The target is inositol-1-monophosphatase from Actinomycetes.

Target sequence: MADPLSHEVFWTDGEAASVRSDERDTPLRPDPTSRLVDLNLDPPFPNKDWFLAADLLTDEGFTSVFHPRVLSTTLALAWVAVGRRAAYITDGRLRDNVHFSSGIALCQAAGCVVTNLAGQPVHTGVQGLIAAADATTHAKLLDLLSHRRQPRTP

Starting minibinder sequence: SLIDEVEAAIKDLEDVANAATNIPPRTKKRVLEAAKSARKLVKRIRKGPYSDPSEYILNYAKHLIKALIALIKMGGEVEDMMHIVNLLMGLN

Predicted starting complex, target first:
């Protein structure tokens, strides 16, 4: 993944993740002490029956702990991996978008926790994504999402 | 009704934007333009048959308007407010 504005290239070989800038490679290290969470609010909304990412902006449980940002770039996944964000959340579709696949791989190689909105592995049926700097951050975010779900009855 | 809820949210957005002292005048103008666009959307939906697409668009507009109000009140980034403004404008 490349950021043309900062001249950074984020890359992974599947086991380690690095950023290249000025012909130097630096290992990625997530920063779970960050309060910044990037939210993608763009359509489509496959989870609209139970969750819209925009609703986190009015959730005091979320805003009291995290500082939200609103953006649409998939570079936000790389920013979690590099330690510039605590997490990235989208309620959107993860289909064959090369930038999502690259970003997920970067996060996983850097030691981030990446799941769908149900806390299951990505691409297991539920759309949307939580990529968090560590397991504690991920668990907090998943718990906030769980409080918004309607009860399921058989 | 959902239409009434969206109209109430639009009025709240207008009130918050007009009272805000923490956003640039240009941003305030753009927020108020988005509110006007949302009012046109509501007017159009009231004139036509109410359908599942109408309900989906109104729910999305309501959530975006509430998110924009929240950003203004918390002192969020102007860039993020403008992102939501652009999403709202795109509904018309």

All structures and binding effects described here are predicted by computation, and none is measured in a laboratory.

The first design changes binder alanine 67 to leucine, in helix 3, where the alanine rests against target Leu57. The predicted effect is strongly negative, so the starting sequence remains the template, the best design so far. The variant has no reliable placement on the target, which suggests that a site suited to a methyl group lacks room for leucine.

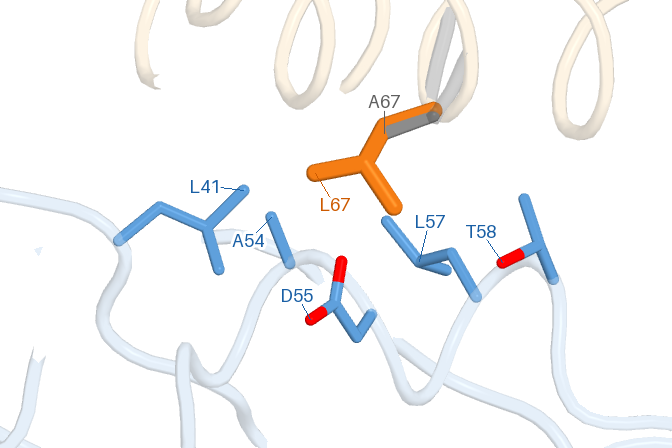
Alanine 67 to leucine is overlaid on the template's pose near target Ala54, Leu57 and Thr58, with the old side chain gray, the new one orange and target residues blue. Here and below, any dashes link polar atoms that lie close in one sampled model; some don't hold up in repeat predictions, and the text doesn't count them.

The next design swaps glutamate 77 to leucine in a binder loop and glutamate 79 to leucine in helix 4. Glu77 lies against target Arg69, and Glu79 forms a salt bridge with it. The pair is computed to be unfavorable and is dropped. No dependable pose emerges. Two greasy side chains may be poor neighbors for a charged arginine, but their effects cannot be separated.

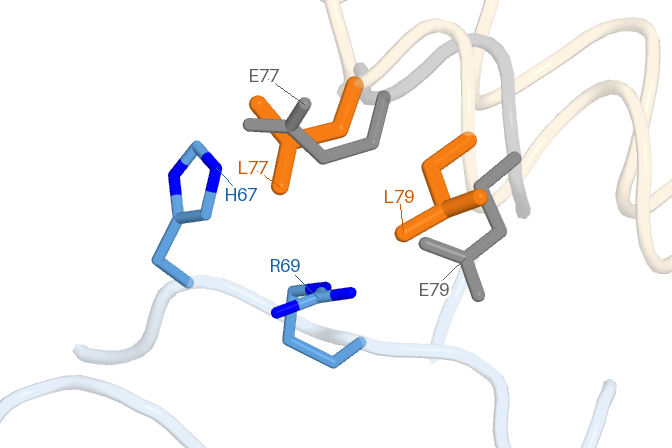
Glutamates 77 and 79 to leucine are shown with target His67 and Arg69.

In binder helix 3, leucine 71 to glutamate replaces a side chain that touches target Leu57. By the model, this design is far less likely to bind. Its contacts are unresolved, though placing a carboxylate against a nonpolar surface probably costs hydration with little in return.

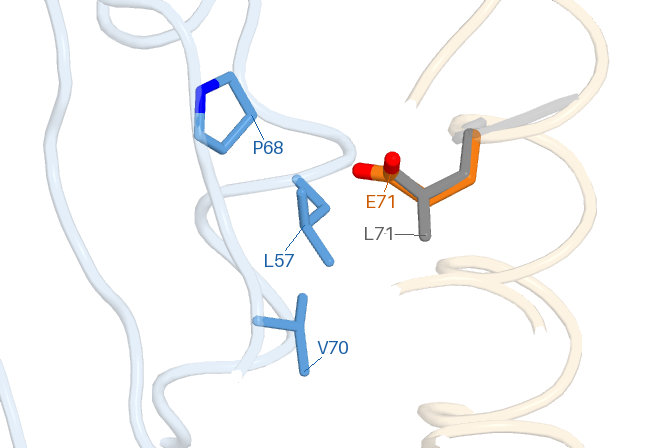
Leucine 71 to glutamate is overlaid on the template's pose beside target Leu57, Pro68 and Val70.

Methionine 74 to tyrosine, in helix 3, is combined with leucine 87 to phenylalanine, in helix 4. The original residues meet target Pro68 and Leu41, respectively. The modelled interaction gets much weaker, and the binder cannot be positioned with confidence. Either rigid ring could be too bulky for a place that a more adaptable chain fills.

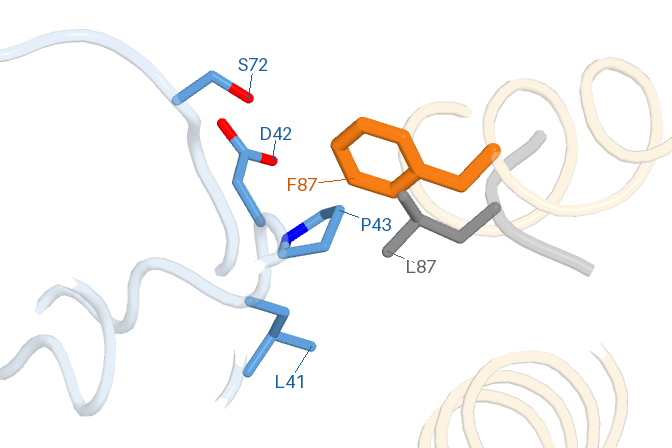
Leucine 87 to phenylalanine appears with target Leu41, Asp42, Pro43 and Ser72.

Another design changes tyrosine 60 to alanine and lysine 66 to arginine, both in helix 3. Tyr60 hydrogen-bonds to the backbone of target Leu41 and leans on target Phe45, while Lys66 only grazes target Thr58. The result is far inferior by the score, with no trustworthy pose. Losing the tyrosine's ring and hydroxyl seems the likelier cause, although neither swap is tested alone.

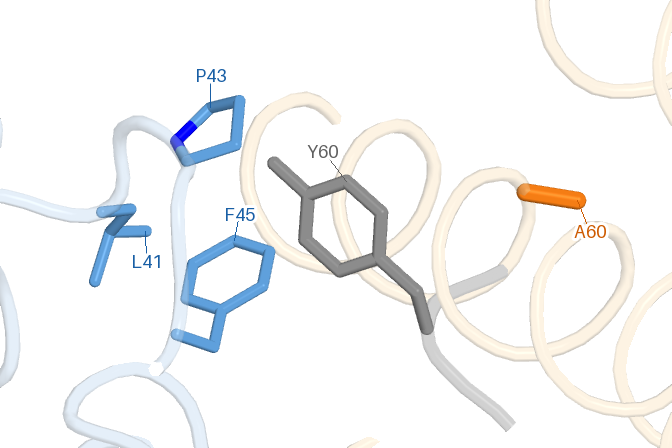
Tyrosine 60 to alanine is overlaid on the template's pose near target Leu41, Pro43 and Phe45.

Arginine 26 to tyrosine, in helix 2, comes with glutamate 77 to serine, in the loop. Arg26 has no lasting contact with the target, whereas Glu77 sits against target Arg69. The predicted effect is positive, and both swaps enter the template. Tyr26 also stays off the target, and Ser77 just brushes Arg69. Elsewhere, binder Asn59 and His63 gain contact with target Phe51, binder Leu64 meets target Leu41, and His63 leaves target Leu52. A smaller loop residue may let helix 3 settle differently, but this design cannot divide the credit.

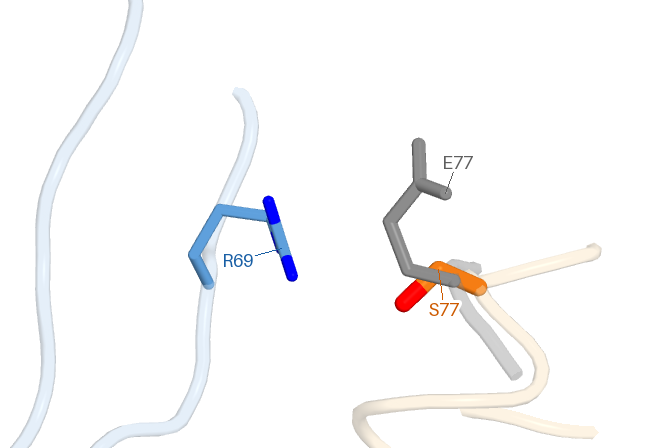
Glutamate 77 to serine is shown beside target Arg69.

On this template, alanine 70 to phenylalanine is paired with glutamate 79 to proline. Ala70, in helix 3, touches target Leu57 and Thr58, and Glu79 pairs with target Arg69. The combination is computed to be highly unfavorable and yields no reliable complex. The ring may crowd the target, or proline, which lacks a backbone amide hydrogen, may disturb helix 4.

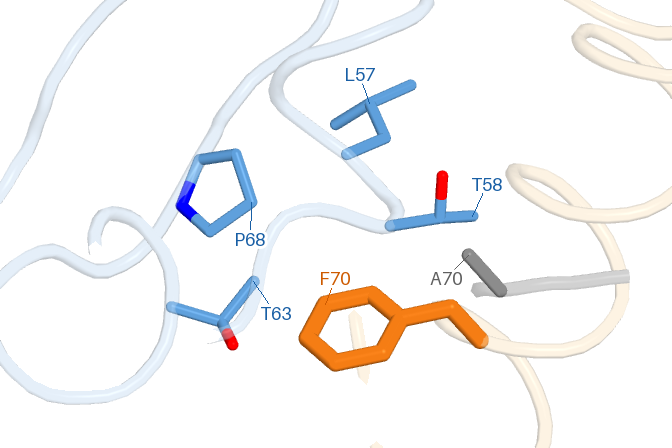
Alanine 70 to phenylalanine appears among target Leu57, Thr58, Thr63 and Pro68.

Aspartate 80 to asparagine alters a helix 4 residue that lies against target Arg69 and Val70, with a salt bridge to the former and a hydrogen bond to the latter's backbone. The modelled interaction is about unchanged, and the template keeps Asp80. Asn80 loses the salt bridge, retains the other contacts and adds a hydrogen bond to the backbone of target Pro68, which may compensate. Binder Ala70 also loses its contact with target Leu57, as does binder Met74 with Pro68.

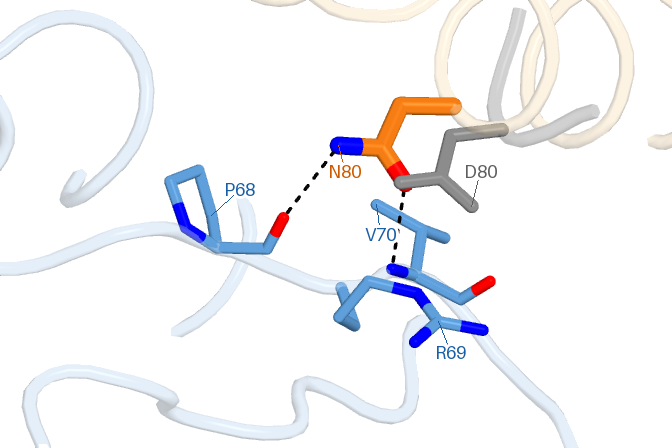
Aspartate 80 to asparagine is shown with target Pro68, Arg69 and Val70.

In helix 1, alanine 8 to glycine changes a binder residue with no persistent target contact. This design is superior by the score and becomes the template. Gly8 does not engage the target either, so the contacts do not explain the gain.

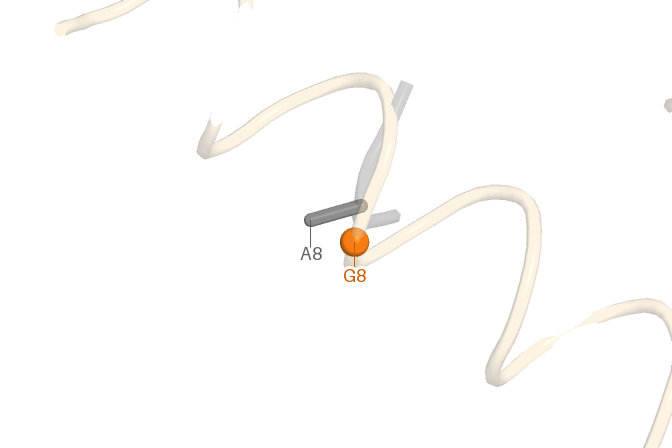
Alanine 8 to glycine is shown with no target residue near enough to draw.

Leucine 64 to asparagine, in helix 3, and isoleucine 84 to threonine, in helix 4, replace side chains that both press on target Leu41. The predicted effect is strongly negative, and the swaps are discarded. No convincing pose is found. Smaller, more polar residues probably cover Leu41 poorly, though the share of each is unknown.

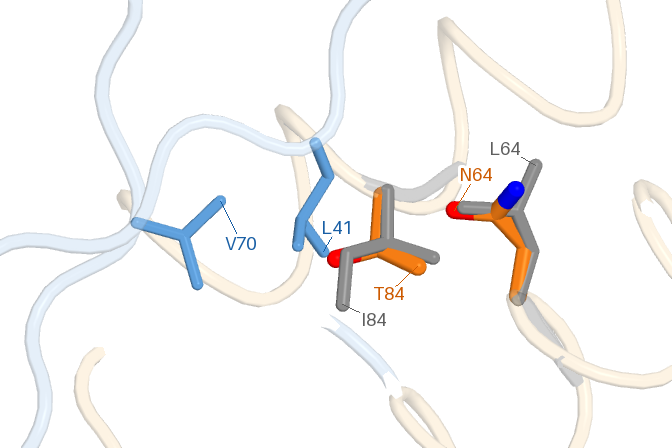
Leucine 64 to asparagine and isoleucine 84 to threonine are overlaid on the template's pose near target Leu41 and Val70.

The next swaps are tyrosine 60 to phenylalanine and histidine 83 to glutamine. Tyr60 bonds to the backbone of target Leu41 and now contacts target Pro43, Phe45 and Phe51. His83, in helix 4, hydrogen-bonds to target Asp42 and touches target Val70 and Leu71. The modelled interaction becomes much weaker, leaving the new contacts uncertain. Phenylalanine keeps the ring but lacks the hydroxyl, and glutamine presents its polar groups differently from histidine, so either hydrogen bond, or both, may matter.

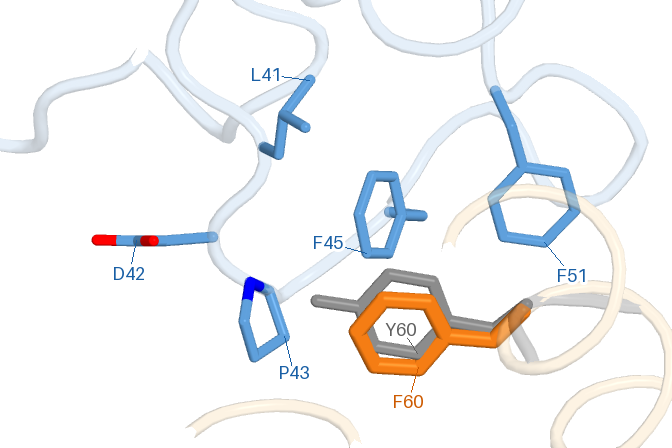
Tyrosine 60 to phenylalanine is overlaid on the template's pose among target Leu41, Asp42, Pro43, Phe45 and Phe51.

Alanine 67 to proline and glutamate 79 to tyrosine change the binder residues that respectively touch target Leu57 and pair with target Arg69. The model rates this design far less likely to bind and gives it no secure placement. Proline within helix 3 plausibly distorts the binding face, although the tyrosine may contribute.

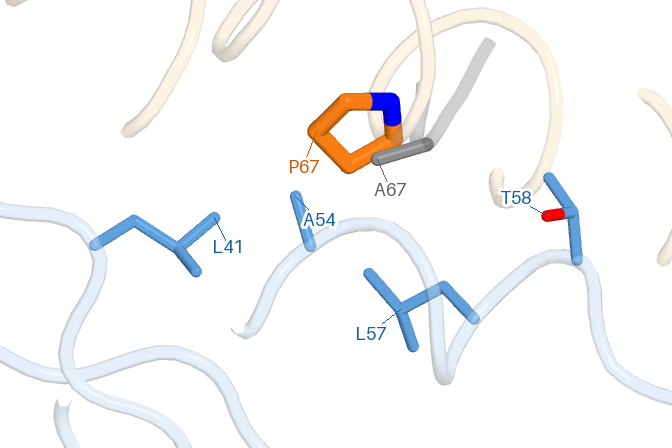
Alanine 67 to proline appears with target Leu41, Ala54, Leu57 and Thr58.

Lysine 66 to tyrosine is combined with aspartate 80 to glutamate. Lys66 skims target Thr58, while Asp80 holds target Arg69 and the backbone of target Val70. These swaps are computed to be very unfavorable, and the pose is unresolved. Glutamate preserves the charge, but its extra methylene may misplace the carboxylate; an effect of the tyrosine cannot be excluded.

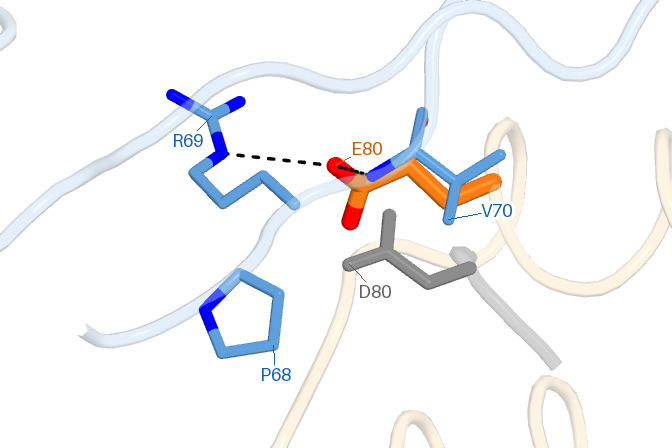
Aspartate 80 to glutamate is shown near target Pro68, Arg69 and Val70.

A single swap, aspartate 80 to leucine, replaces the same partner of target Arg69 and Val70. By the score it is far inferior to the template, and no credible complex results. Leucine is of broadly similar shape but cannot hydrogen-bond through its side chain. Since asparagine is tolerated, bonding to the target backbone appears more important here than charge.

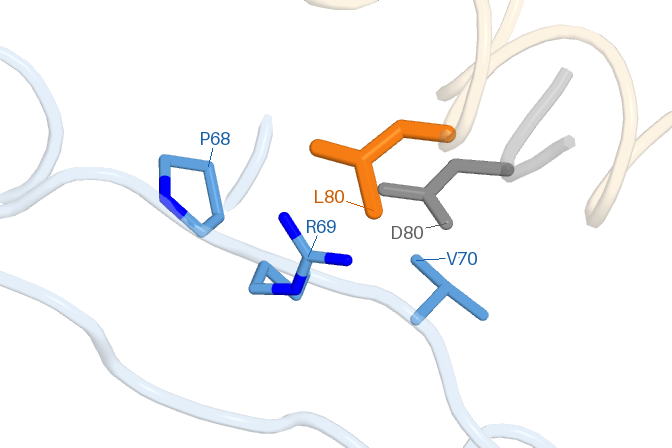
Aspartate 80 to leucine is shown beside target Pro68, Arg69 and Val70.

Isoleucine 57 to threonine and histidine 63 to arginine both lie in binder helix 3. Ile57 makes no regular target contact, while His63 touches target Phe51 and hydrogen-bonds to target Asp55. The modelled interaction gets stronger, and the template takes both swaps. Arg63 keeps the Phe51 contact, reaches target Ala54 and forms a salt bridge with Asp55. Thr57 remains uninvolved, and binder Ala70 eases off target Thr58. The long, positive side chain beside an aspartate is the likely benefit, though it is not isolated.

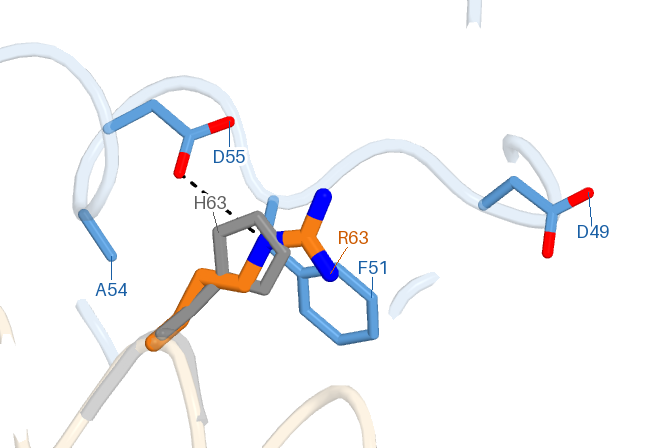
Histidine 63 to arginine appears with target Asp49, Phe51, Ala54 and Asp55.

Tyrosine 56 to methionine, in helix 3, accompanies glutamate 79 to alanine. Tyr56 rests on target Phe45 and Phe51, and Glu79 has its salt bridge to target Arg69. The predicted effect is neutral, so the template stands. Met56 contacts target Lys48 and Phe51, while Ala79 has no stable partner. The Glu79 bridge thus seems dispensable, perhaps because binder Asp80 also pairs with Arg69.

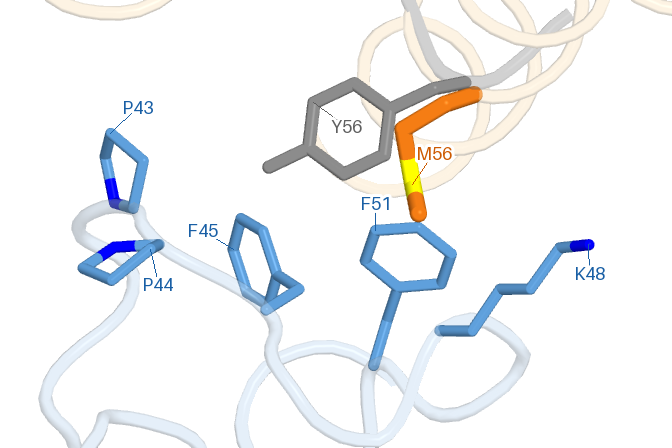
Tyrosine 56 to methionine is shown near target Phe45, Lys48 and Phe51.

Alanine 70 to leucine and leucine 71 to methionine alter binder residues that now make only glancing contact, Ala70 with target Leu57 and Thr58, and Leu71 with target Leu57 and Val70. By the model, the design is about as likely to bind as the template, and it is not adopted. Leu70 sits against Leu57 and Thr58, Met71 grazes target Pro68, and binder Ile84 loses target Leu41. Gains and losses may cancel.

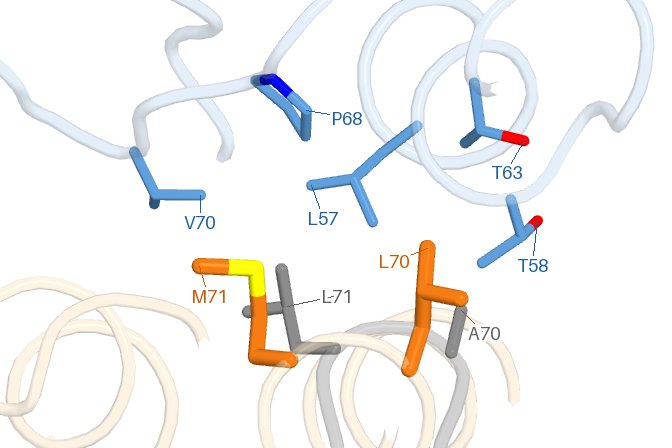
Alanine 70 to leucine and leucine 71 to methionine appear with target Leu57, Thr58, Pro68 and Val70.

Serine 77 to glutamate restores the original loop residue where the serine lightly touches target Arg69. The swap is computed to be strongly unfavorable, and Ser77 stays. Glu77 forms a salt bridge with Arg69, yet binder Tyr56, Asn59 and Tyr60 all lose contact with target Phe51. The new pairing may draw helix 3 away from that ring. Because binder Tyr26 is still present, this reversal supports a benefit from the serine itself.

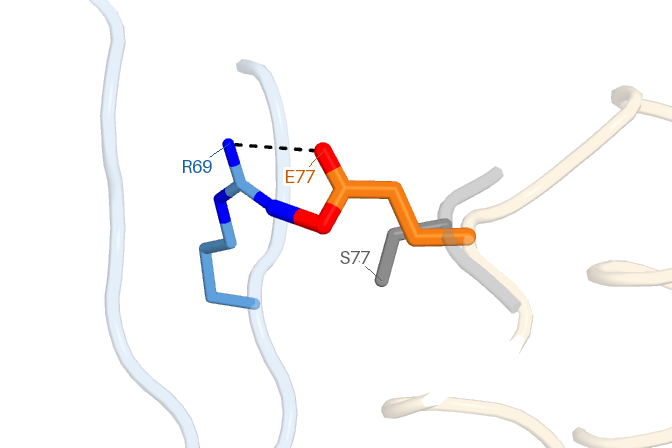
Serine 77 to glutamate is shown next to target Arg69.

The best design carries alanine 8 to glycine, arginine 26 to tyrosine, isoleucine 57 to threonine, histidine 63 to arginine and glutamate 77 to serine. It is far superior to the start by the score, and its interface is predicted with confidence.

Final sequence: SLIDEVEGAIKDLEDVANAATNIPPYTKKRVLEAAKSARKLVKRIRKGPYSDPSEYTLNYAKRLIKALIALIKMGGSVEDMMHIVNLLMGLN

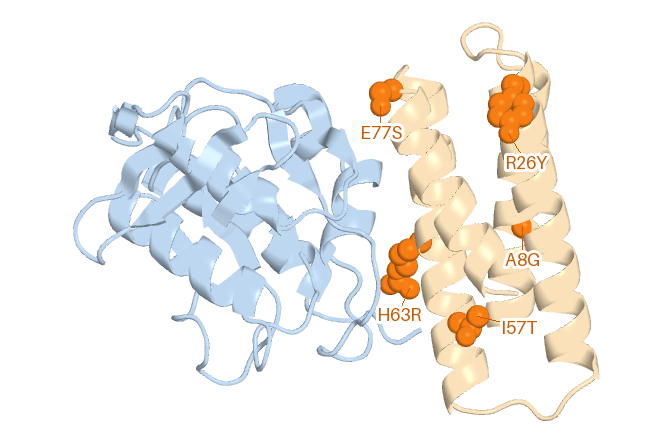
The final complex is shown with the target pale blue, the binder pale orange and side chains that differ from the start as orange spheres.

The predictions favor a binder whose helices 3 and 4 cover the target's nonpolar residues while making well-placed polar bonds. Binder Tyr56, Asn59 and Tyr60 gather around target Phe51, with Tyr60 also bonding to the backbone of target Leu41. Aliphatic side chains at binder positions 64, 84 and 87 cover Leu41, a small alanine at 67 fits against target Leu57, and a flexible methionine at 74 meets target Thr63 and Pro68. The favored polar residues are arginine at 63 for target Asp55, histidine at 83 for target Asp42, and aspartate or asparagine at 80 for the backbone of target Val70. Serine is preferred at loop position 77, while positions 56, 70, 71 and 79 allow some variation.

The predictions disfavor leucine at binder positions 67 or 80 and glutamate at 71 or 77, even when Glu77 adds a salt bridge. With less certainty, because the swaps come in pairs, they also argue against prolines in the binding helices, aromatic rings at 70, 74 or 87, polar residues at 64 and 84, a longer acid at 80, and replacement of Tyr60 or His83.